The target, a bacterial MoaD/ThiS family protein: MAKEVLVKYFNIIRGITSKSEERIRLNDEAVLSDLLFHLIDIYGQSFEKYIFNDKRELNSYIHLARKGQLNTVSLKQKINNDDEYYLFVAISGG

The starting binder, a nanobody (VHH): QVQLQESGGGLVQAGGSLRLSCAASGNIGSFPFAGWYRQAPGKEREFVAGIDFFGDTYYADSVKGRFTISRDNAKNTVYLQMNSLKPEDTAVYYCAVRPRYSADGPSGYLYWGQGTQVTVSS

Modelled complex:
Amino acid sequence: MAKEVLVKYFNIIRGITSKSEERIRLNDEAVLSDLLFHLIDIYGQSFEKYIFNDKRELNSYIHLARKGQLNTVSLKQKINNDDEYYLFVAISGG
Amino acid sequence: QVQLQESGGGLVQAGGSLRLSCAASGNIGSFPFAGWYRQAPGKEREFVAGIDFFGDTYYADSVKGRFTISRDNAKNTVYLQMNSLKPEDTAVYYCAVRPRYSADGPSGYLYWGQGTQVTVSS
């Protein structure tokens, strides 16, 4: 069964994707890192270098948040149908 | 370990067509993502077209309307039909797959083929 999520892009990330937001379908078994891998597959190395360091960890200036979640997301957390995620450069770099 | 073999490249006149094939050693119908990328001399590798687990397709703006990605799960093969070819499409074309979601073991890597040359002459 598919899950569909909305991803909103801000800052330089909007420039890389050329979109303010998009909907992504993922398999029922997907975790949050799989959302990011889907985006890397489509947007390529320029996106990957902004999101991940060499150890496949989010770079320190990248903020990923789920709407309504108060604690920091885990890349291993399950995604839910109709989740909204925000992808920012931290400290509003410009 | 997934093995990929591209074929179907070659020399073609502008306006012509080619069909690239990518044979995979795994069950391609279960892969989260399979796609085609290209690299021209002196340029970075760029995304061309992709197909996901659900069969949804994705295209770079430069090829939209001219290229079509498809797959045949029975043959474990992904295809790229390239029509209305232009000299700027000249590149080495690479097949790549993401064979697993993170929950299913070692994932998060694209596996790459060796590439096939496409040359479009004017």

The site on the target centred on a helical face carrying S33, D34, F37, H38, D41 and I42. Around it lay the strand residues R25 and L26 and the loop residues A2, N27, E29, A30, V31 and R56. Numbering runs sequentially along each chain and follows no antibody scheme. Every structure and binding outcome here came from computation, with no experimental measurement behind it.

In the starting model, the binder's F33 in CDR1, framework residues Y37 and F47, and Y58 in CDR2 gathered around target H38, D41 and I42. CDR2 also met the strand, while CDR3 ran along the helix and reached the neighbouring loops.

Step 1 changed F to Y at position 54 in the binder's CDR2, and predicted affinity rose. The old ring had rested against target A2, R25, L26 and N27, and the new one kept the same neighbours. Tyrosine preserves the aromatic surface and adds a hydroxyl, which may suit this partly polar junction of strand and loop, although no new contact appeared at this step to explain the gain. Y54 was carried forward in the running best.

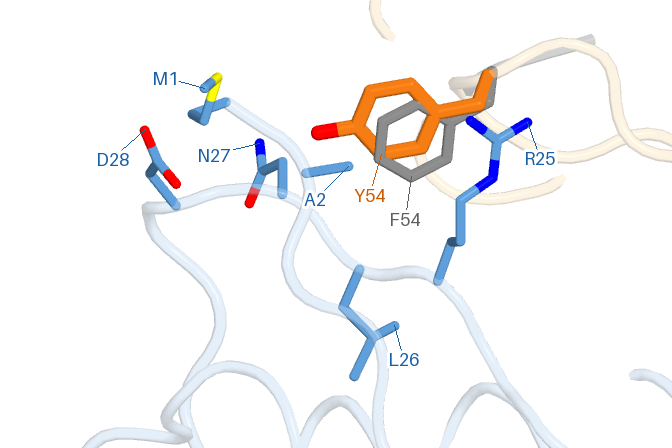
F to Y at position 54, with the old side chain in gray, the new one in orange and target residues, including A2, R25, L26 and N27, in blue. Throughout, dashed lines are the polar contacts of just the one model drawn; the text counts only contacts that most of the models share.

In step 2, S to D at position 102 in CDR3 lowered predicted affinity. In the running best, the serine lay against target F37 and made a backbone hydrogen bond to D34. Aspartate retained these contacts and added a hydrogen bond to target S33. It also put a negative charge beside the acidic D34, and that repulsion plausibly outweighed the added bond. S102 stayed.

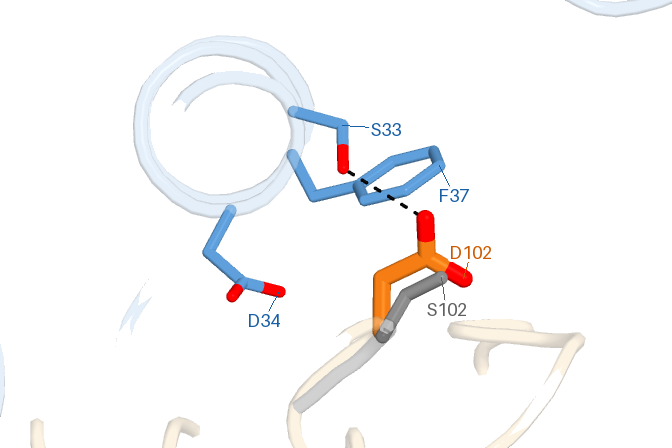
S to D at position 102, beside target S33, D34 and F37.

Step 3 tried F to W at position 33 in CDR1, which left predicted affinity about level. Phenylalanine had touched target D41 and I42, and the larger indole reached H38 as well. The position evidently had room for a bigger aromatic ring, but the wider contact brought no clear benefit, and the running best kept F33.

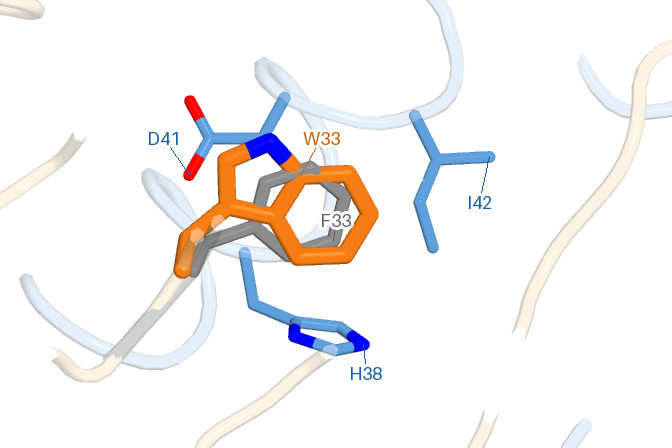
F to W at position 33, with target H38, D41 and I42.

With Y to W at position 109 in step 4, predicted affinity fell. This CDR3 tyrosine had leaned on target R56, and tryptophan contacted both R56 and F37. Next door, however, binder G108 lost its backbone hydrogen bond to R56. Fitting the bulkier ring may have shifted the loop, exchanging a well-placed polar bond for less useful packing. The substitution was dropped.

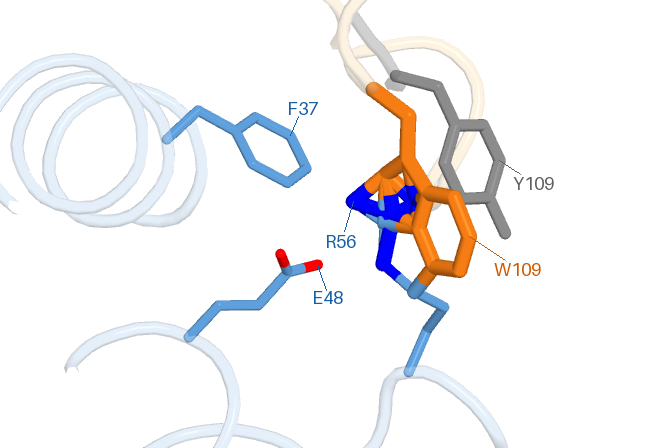
Y to W at position 109, near target F37, E48 and R56.

Step 5 substituted F to Y at position 33, and predicted affinity fell sharply. Whereas phenylalanine had sat against target D41 and I42, the tyrosine variant could not be placed reliably on the target, so its contacts could not be read. Size alone seemed an unlikely cause, since tryptophan had been tolerated. A hydroxyl at the ring tip may have been crowded or buried without a partner. F33 remained.

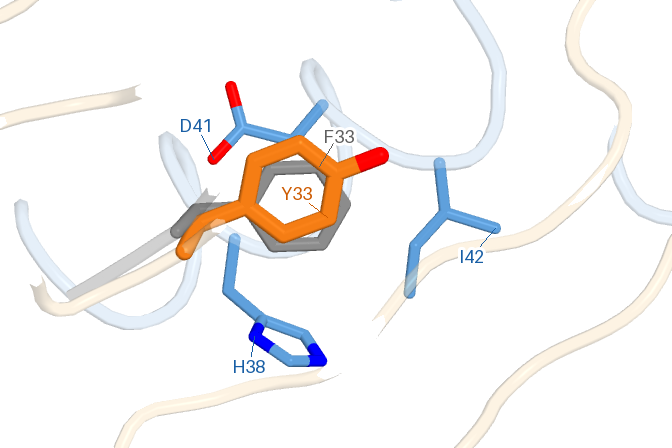
F to Y at position 33, alongside target H38, D41 and I42.

Step 6, Y to W at position 101 in CDR3, raised predicted affinity. Tyrosine had contacted target N27, A30 and D34. Tryptophan kept N27 and D34 and exchanged A30 for L26, while binder F33 gained contact with target H38. The broad indole probably offered a better nonpolar match to the leucine, and it may also have adjusted how the binder sat on the helix. The running best now carried Y54 and W101.

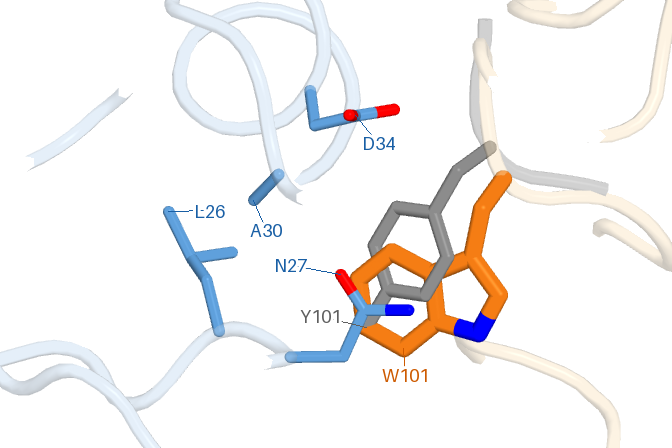
Y to W at position 101, among target L26, N27, A30 and D34.

After D to S at position 56 in step 7, predicted affinity went down. This CDR2 aspartate had formed a salt bridge with target R25. Serine still hydrogen-bonded to the arginine but offered no opposite charge, which suggested that the charge pairing mattered beyond simple polar contact. D56 was retained.

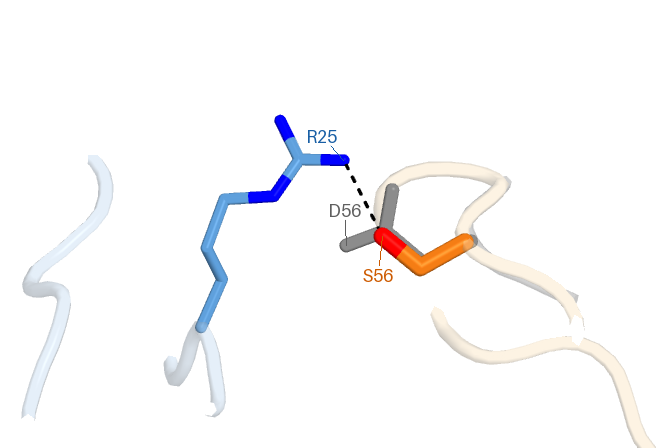
D to S at position 56, opposite target R25.

Step 8 introduced S to R at position 102 and brought a steep fall in predicted affinity. In the running best, the serine now hydrogen-bonded to target S33 and D34, alongside its backbone bond to D34. The arginine variant yielded no trustworthy bound arrangement. A positive charge might look attractive beside an aspartate, but the long side chain probably could not fit where serine approached the helix so closely. It was not kept.

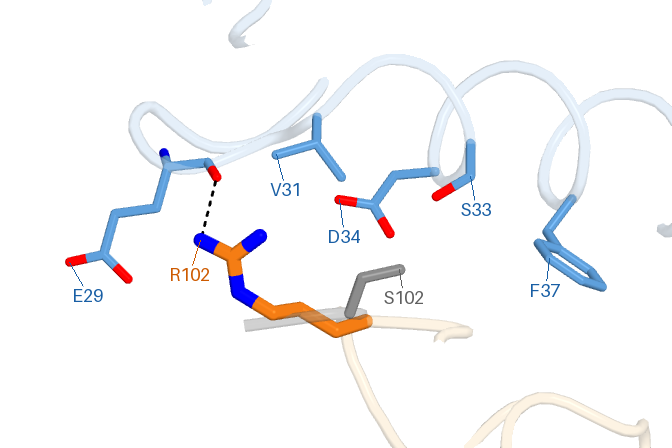
S to R at position 102, with target E29, V31, S33, D34 and F37.

In step 9, F to V at position 33 sent predicted affinity far down. The phenyl ring had covered target H38, D41 and I42, and with valine the model left the binder's placement uncertain. Valine is hydrophobic but short and branched, and it likely could not span that stretch of helix. The running best was unchanged.

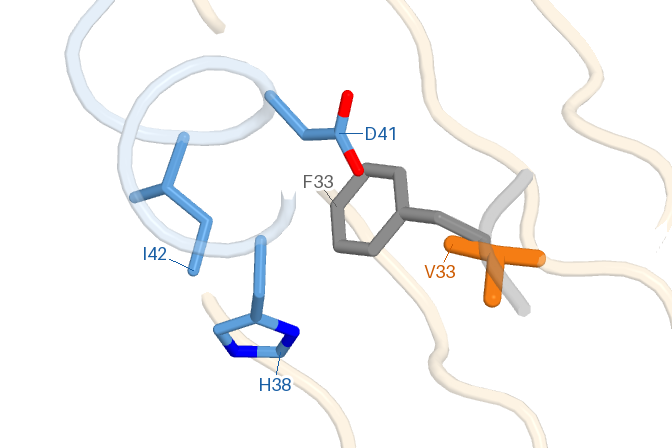
F to V at position 33, overlaid on the earlier design's pose beside target H38, D41 and I42.

Step 10 made the substitution R to S at position 98 in CDR3, at a large cost in predicted affinity. Arginine had lain against target F37 and D41 and formed a salt bridge with D41. No dependable complex emerged for the variant. Serine has neither the reach nor the charge of arginine, so either loss, or both, could have been responsible. R98 stayed.

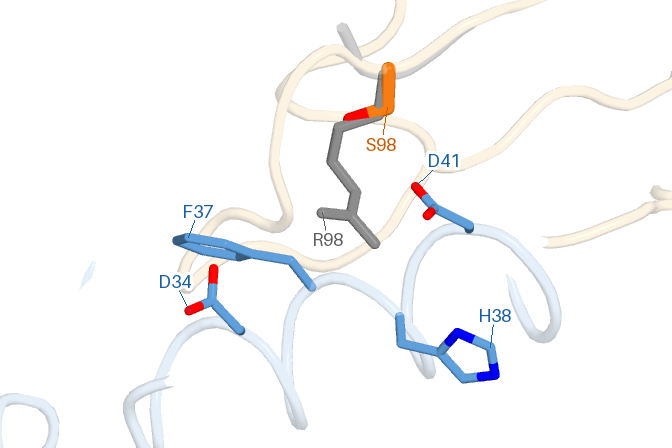
R to S at position 98, superimposed on the earlier design's pose with target D34, F37, H38 and D41.

Step 11 changed F to S at position 53 in CDR2, and predicted affinity climbed. Neither residue made a persistent contact with the target, so the contacts did not explain the result. An indirect effect on the loop bearing binder Y54 and D56 was possible but unproven. S53 joined Y54 and W101 in the running best.

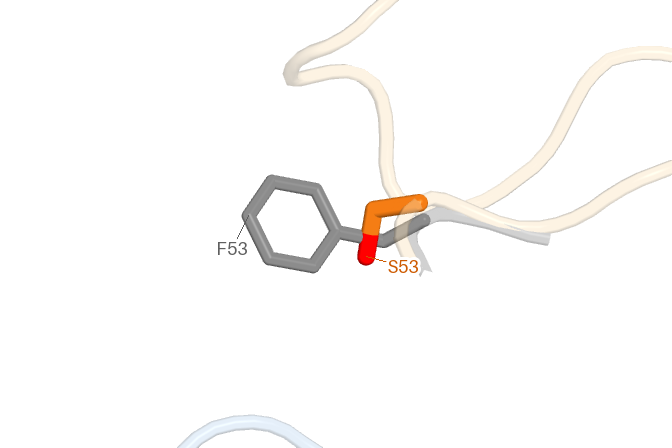
F to S at position 53, with no target residue near enough to be drawn.

For F to T at position 33, in step 12, predicted affinity dropped a long way. The variant had no reliable docked position to compare with the ring's contacts at target H38, D41 and I42. Threonine resembles valine in shape and is more polar, so it presumably shared the same lack of reach. The substitution was discarded.

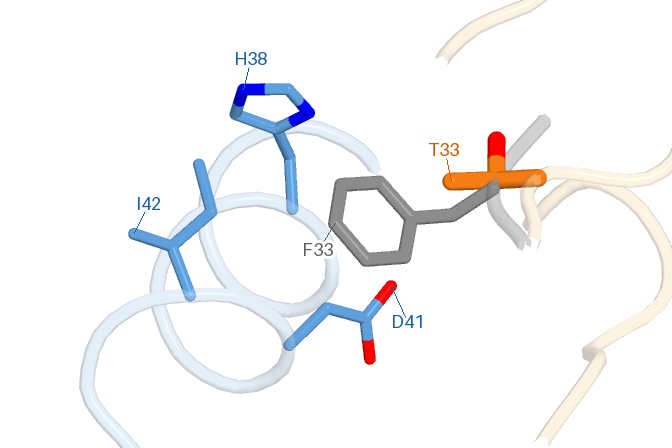
F to T at position 33, laid onto the earlier design's pose near target H38, D41 and I42.

Step 13 tried F to I at position 33, and predicted affinity again fell heavily. Phenylalanine's packing against target H38, D41 and I42 gave way to an uncertain binding mode. Isoleucine is larger than valine and strongly hydrophobic, so the result suggested that this patch favoured a flat aromatic face over nonpolar bulk alone. F33 was kept.

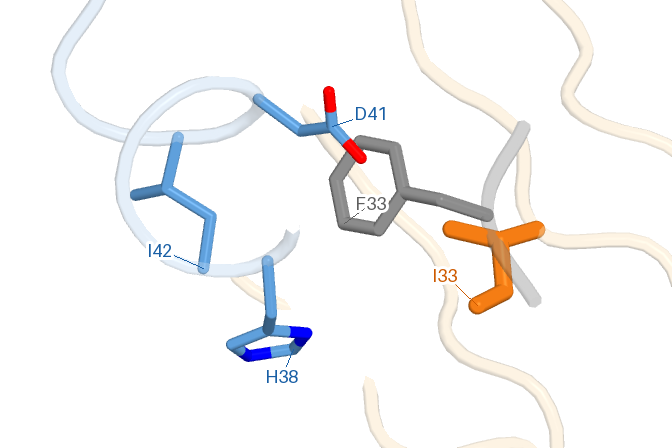
F to I at position 33, placed on the earlier design's pose with target H38, D41 and I42.

In step 14, D to Y at position 56 produced a large fall in predicted affinity. Tyrosine rested against target R25, but the salt bridge was gone. Binder Y54 also lost its contact with R25, and binder L110 lost its contact with target D41. Serine had removed the same charge at less cost, so the ring's bulk may have added a wider disturbance of the interface. The running best kept D56.

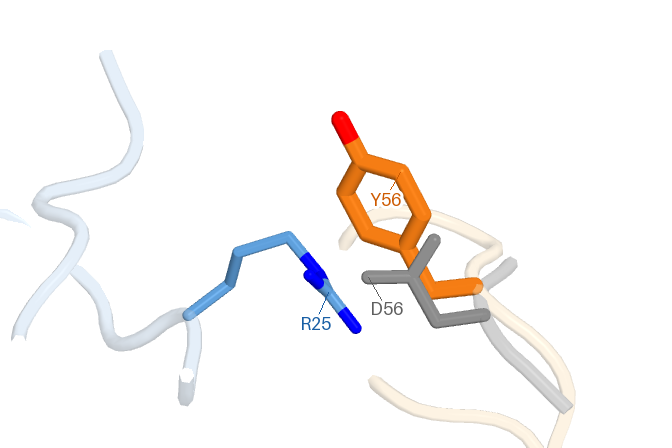
D to Y at position 56, next to target R25.

Step 15, S to K at position 102, cut predicted affinity severely. Serine had hydrogen-bonded to target S33 and D34, whereas the lysine variant found no convincing placement. With aspartate and arginine also unfavourable, neither sign of charge had helped here. The simplest inference was that the position suited a small, neutral hydrogen-bonding group, and S102 remained.

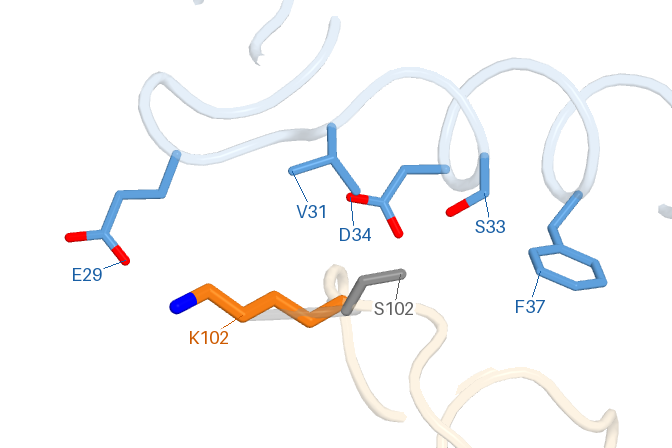
S to K at position 102, near target E29, V31, S33, D34 and F37.

Step 16 substituted S to I at position 107 in CDR3, and predicted affinity fell far below that of the running best. Both side chains touched target F37, but with isoleucine, binder L110 no longer contacted target D41. Although a nonpolar group beside phenylalanine is chemically reasonable, the branched side chain may have distorted this part of the loop. The contacts accounted only partly for so large a fall. S107 was retained.

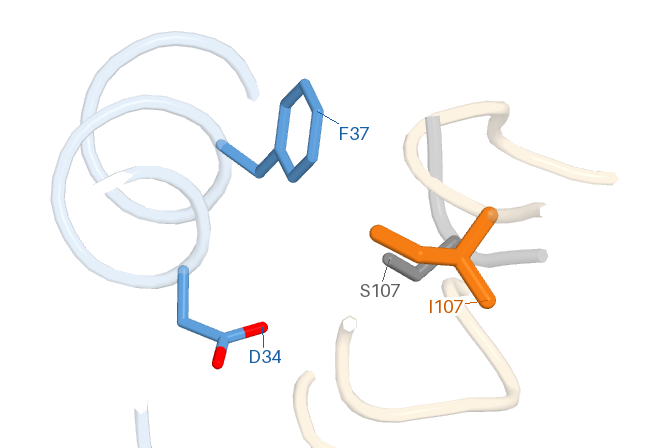
S to I at position 107, beside target D34 and F37.

The overall best design combined F to S at position 53, F to Y at position 54 and Y to W at position 101. Its predicted affinity was far above that of the start, and its interface was modelled with confidence.

The final sequence: QVQLQESGGGLVQAGGSLRLSCAASGNIGSFPFAGWYRQAPGKEREFVAGIDSYGDTYYADSVKGRFTISRDNAKNTVYLQMNSLKPEDTAVYYCAVRPRWSADGPSGYLYWGQGTQVTVSS

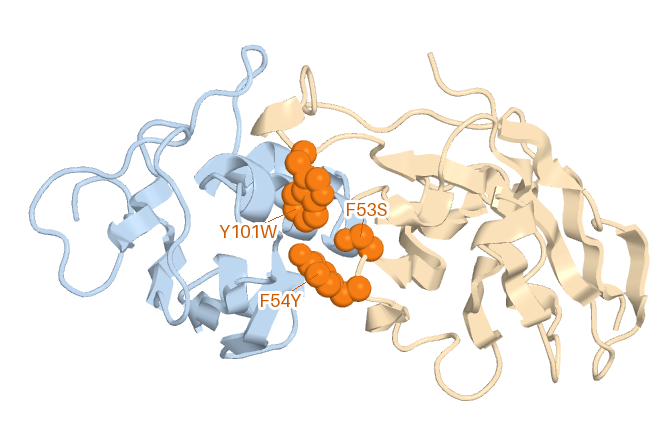
The whole final complex, with the target in pale blue, the binder in pale orange and the side chains that differ from the start as orange spheres.

Taken together, the predictions favoured a binder that covered the target helix with aromatic rings and paired with the site's charges. Against target H38, D41 and I42, binder position 33 called for phenylalanine, with tryptophan about equal. Binder R98 supplied a long, positive side chain for target F37 and D41, and binder D56 supplied an acid for target R25. Binder Y37, F47 and Y58 also contacted the helix in the final model, but they were never varied, so their importance remained untested.

Near target L26 and N27, the predictions preferred tryptophan at binder position 101 and tyrosine at 54, which in the final model also hydrogen-bonded to the backbone of those target residues. Small serines were favoured at binder position 102, against target S33 and D34, and at 107, beside target F37. Serine was also preferred to phenylalanine at binder position 53, without any steady contact.

The predictions argued against tyrosine or a branched, nonaromatic residue at binder position 33, removal of the charge at 56 or 98, a charged side chain at 102, and added bulk at 107 or 109. An extra contact did not by itself raise predicted affinity, particularly when it brought like charges together or came with the loss of the backbone hydrogen bond between binder G108 and target R56.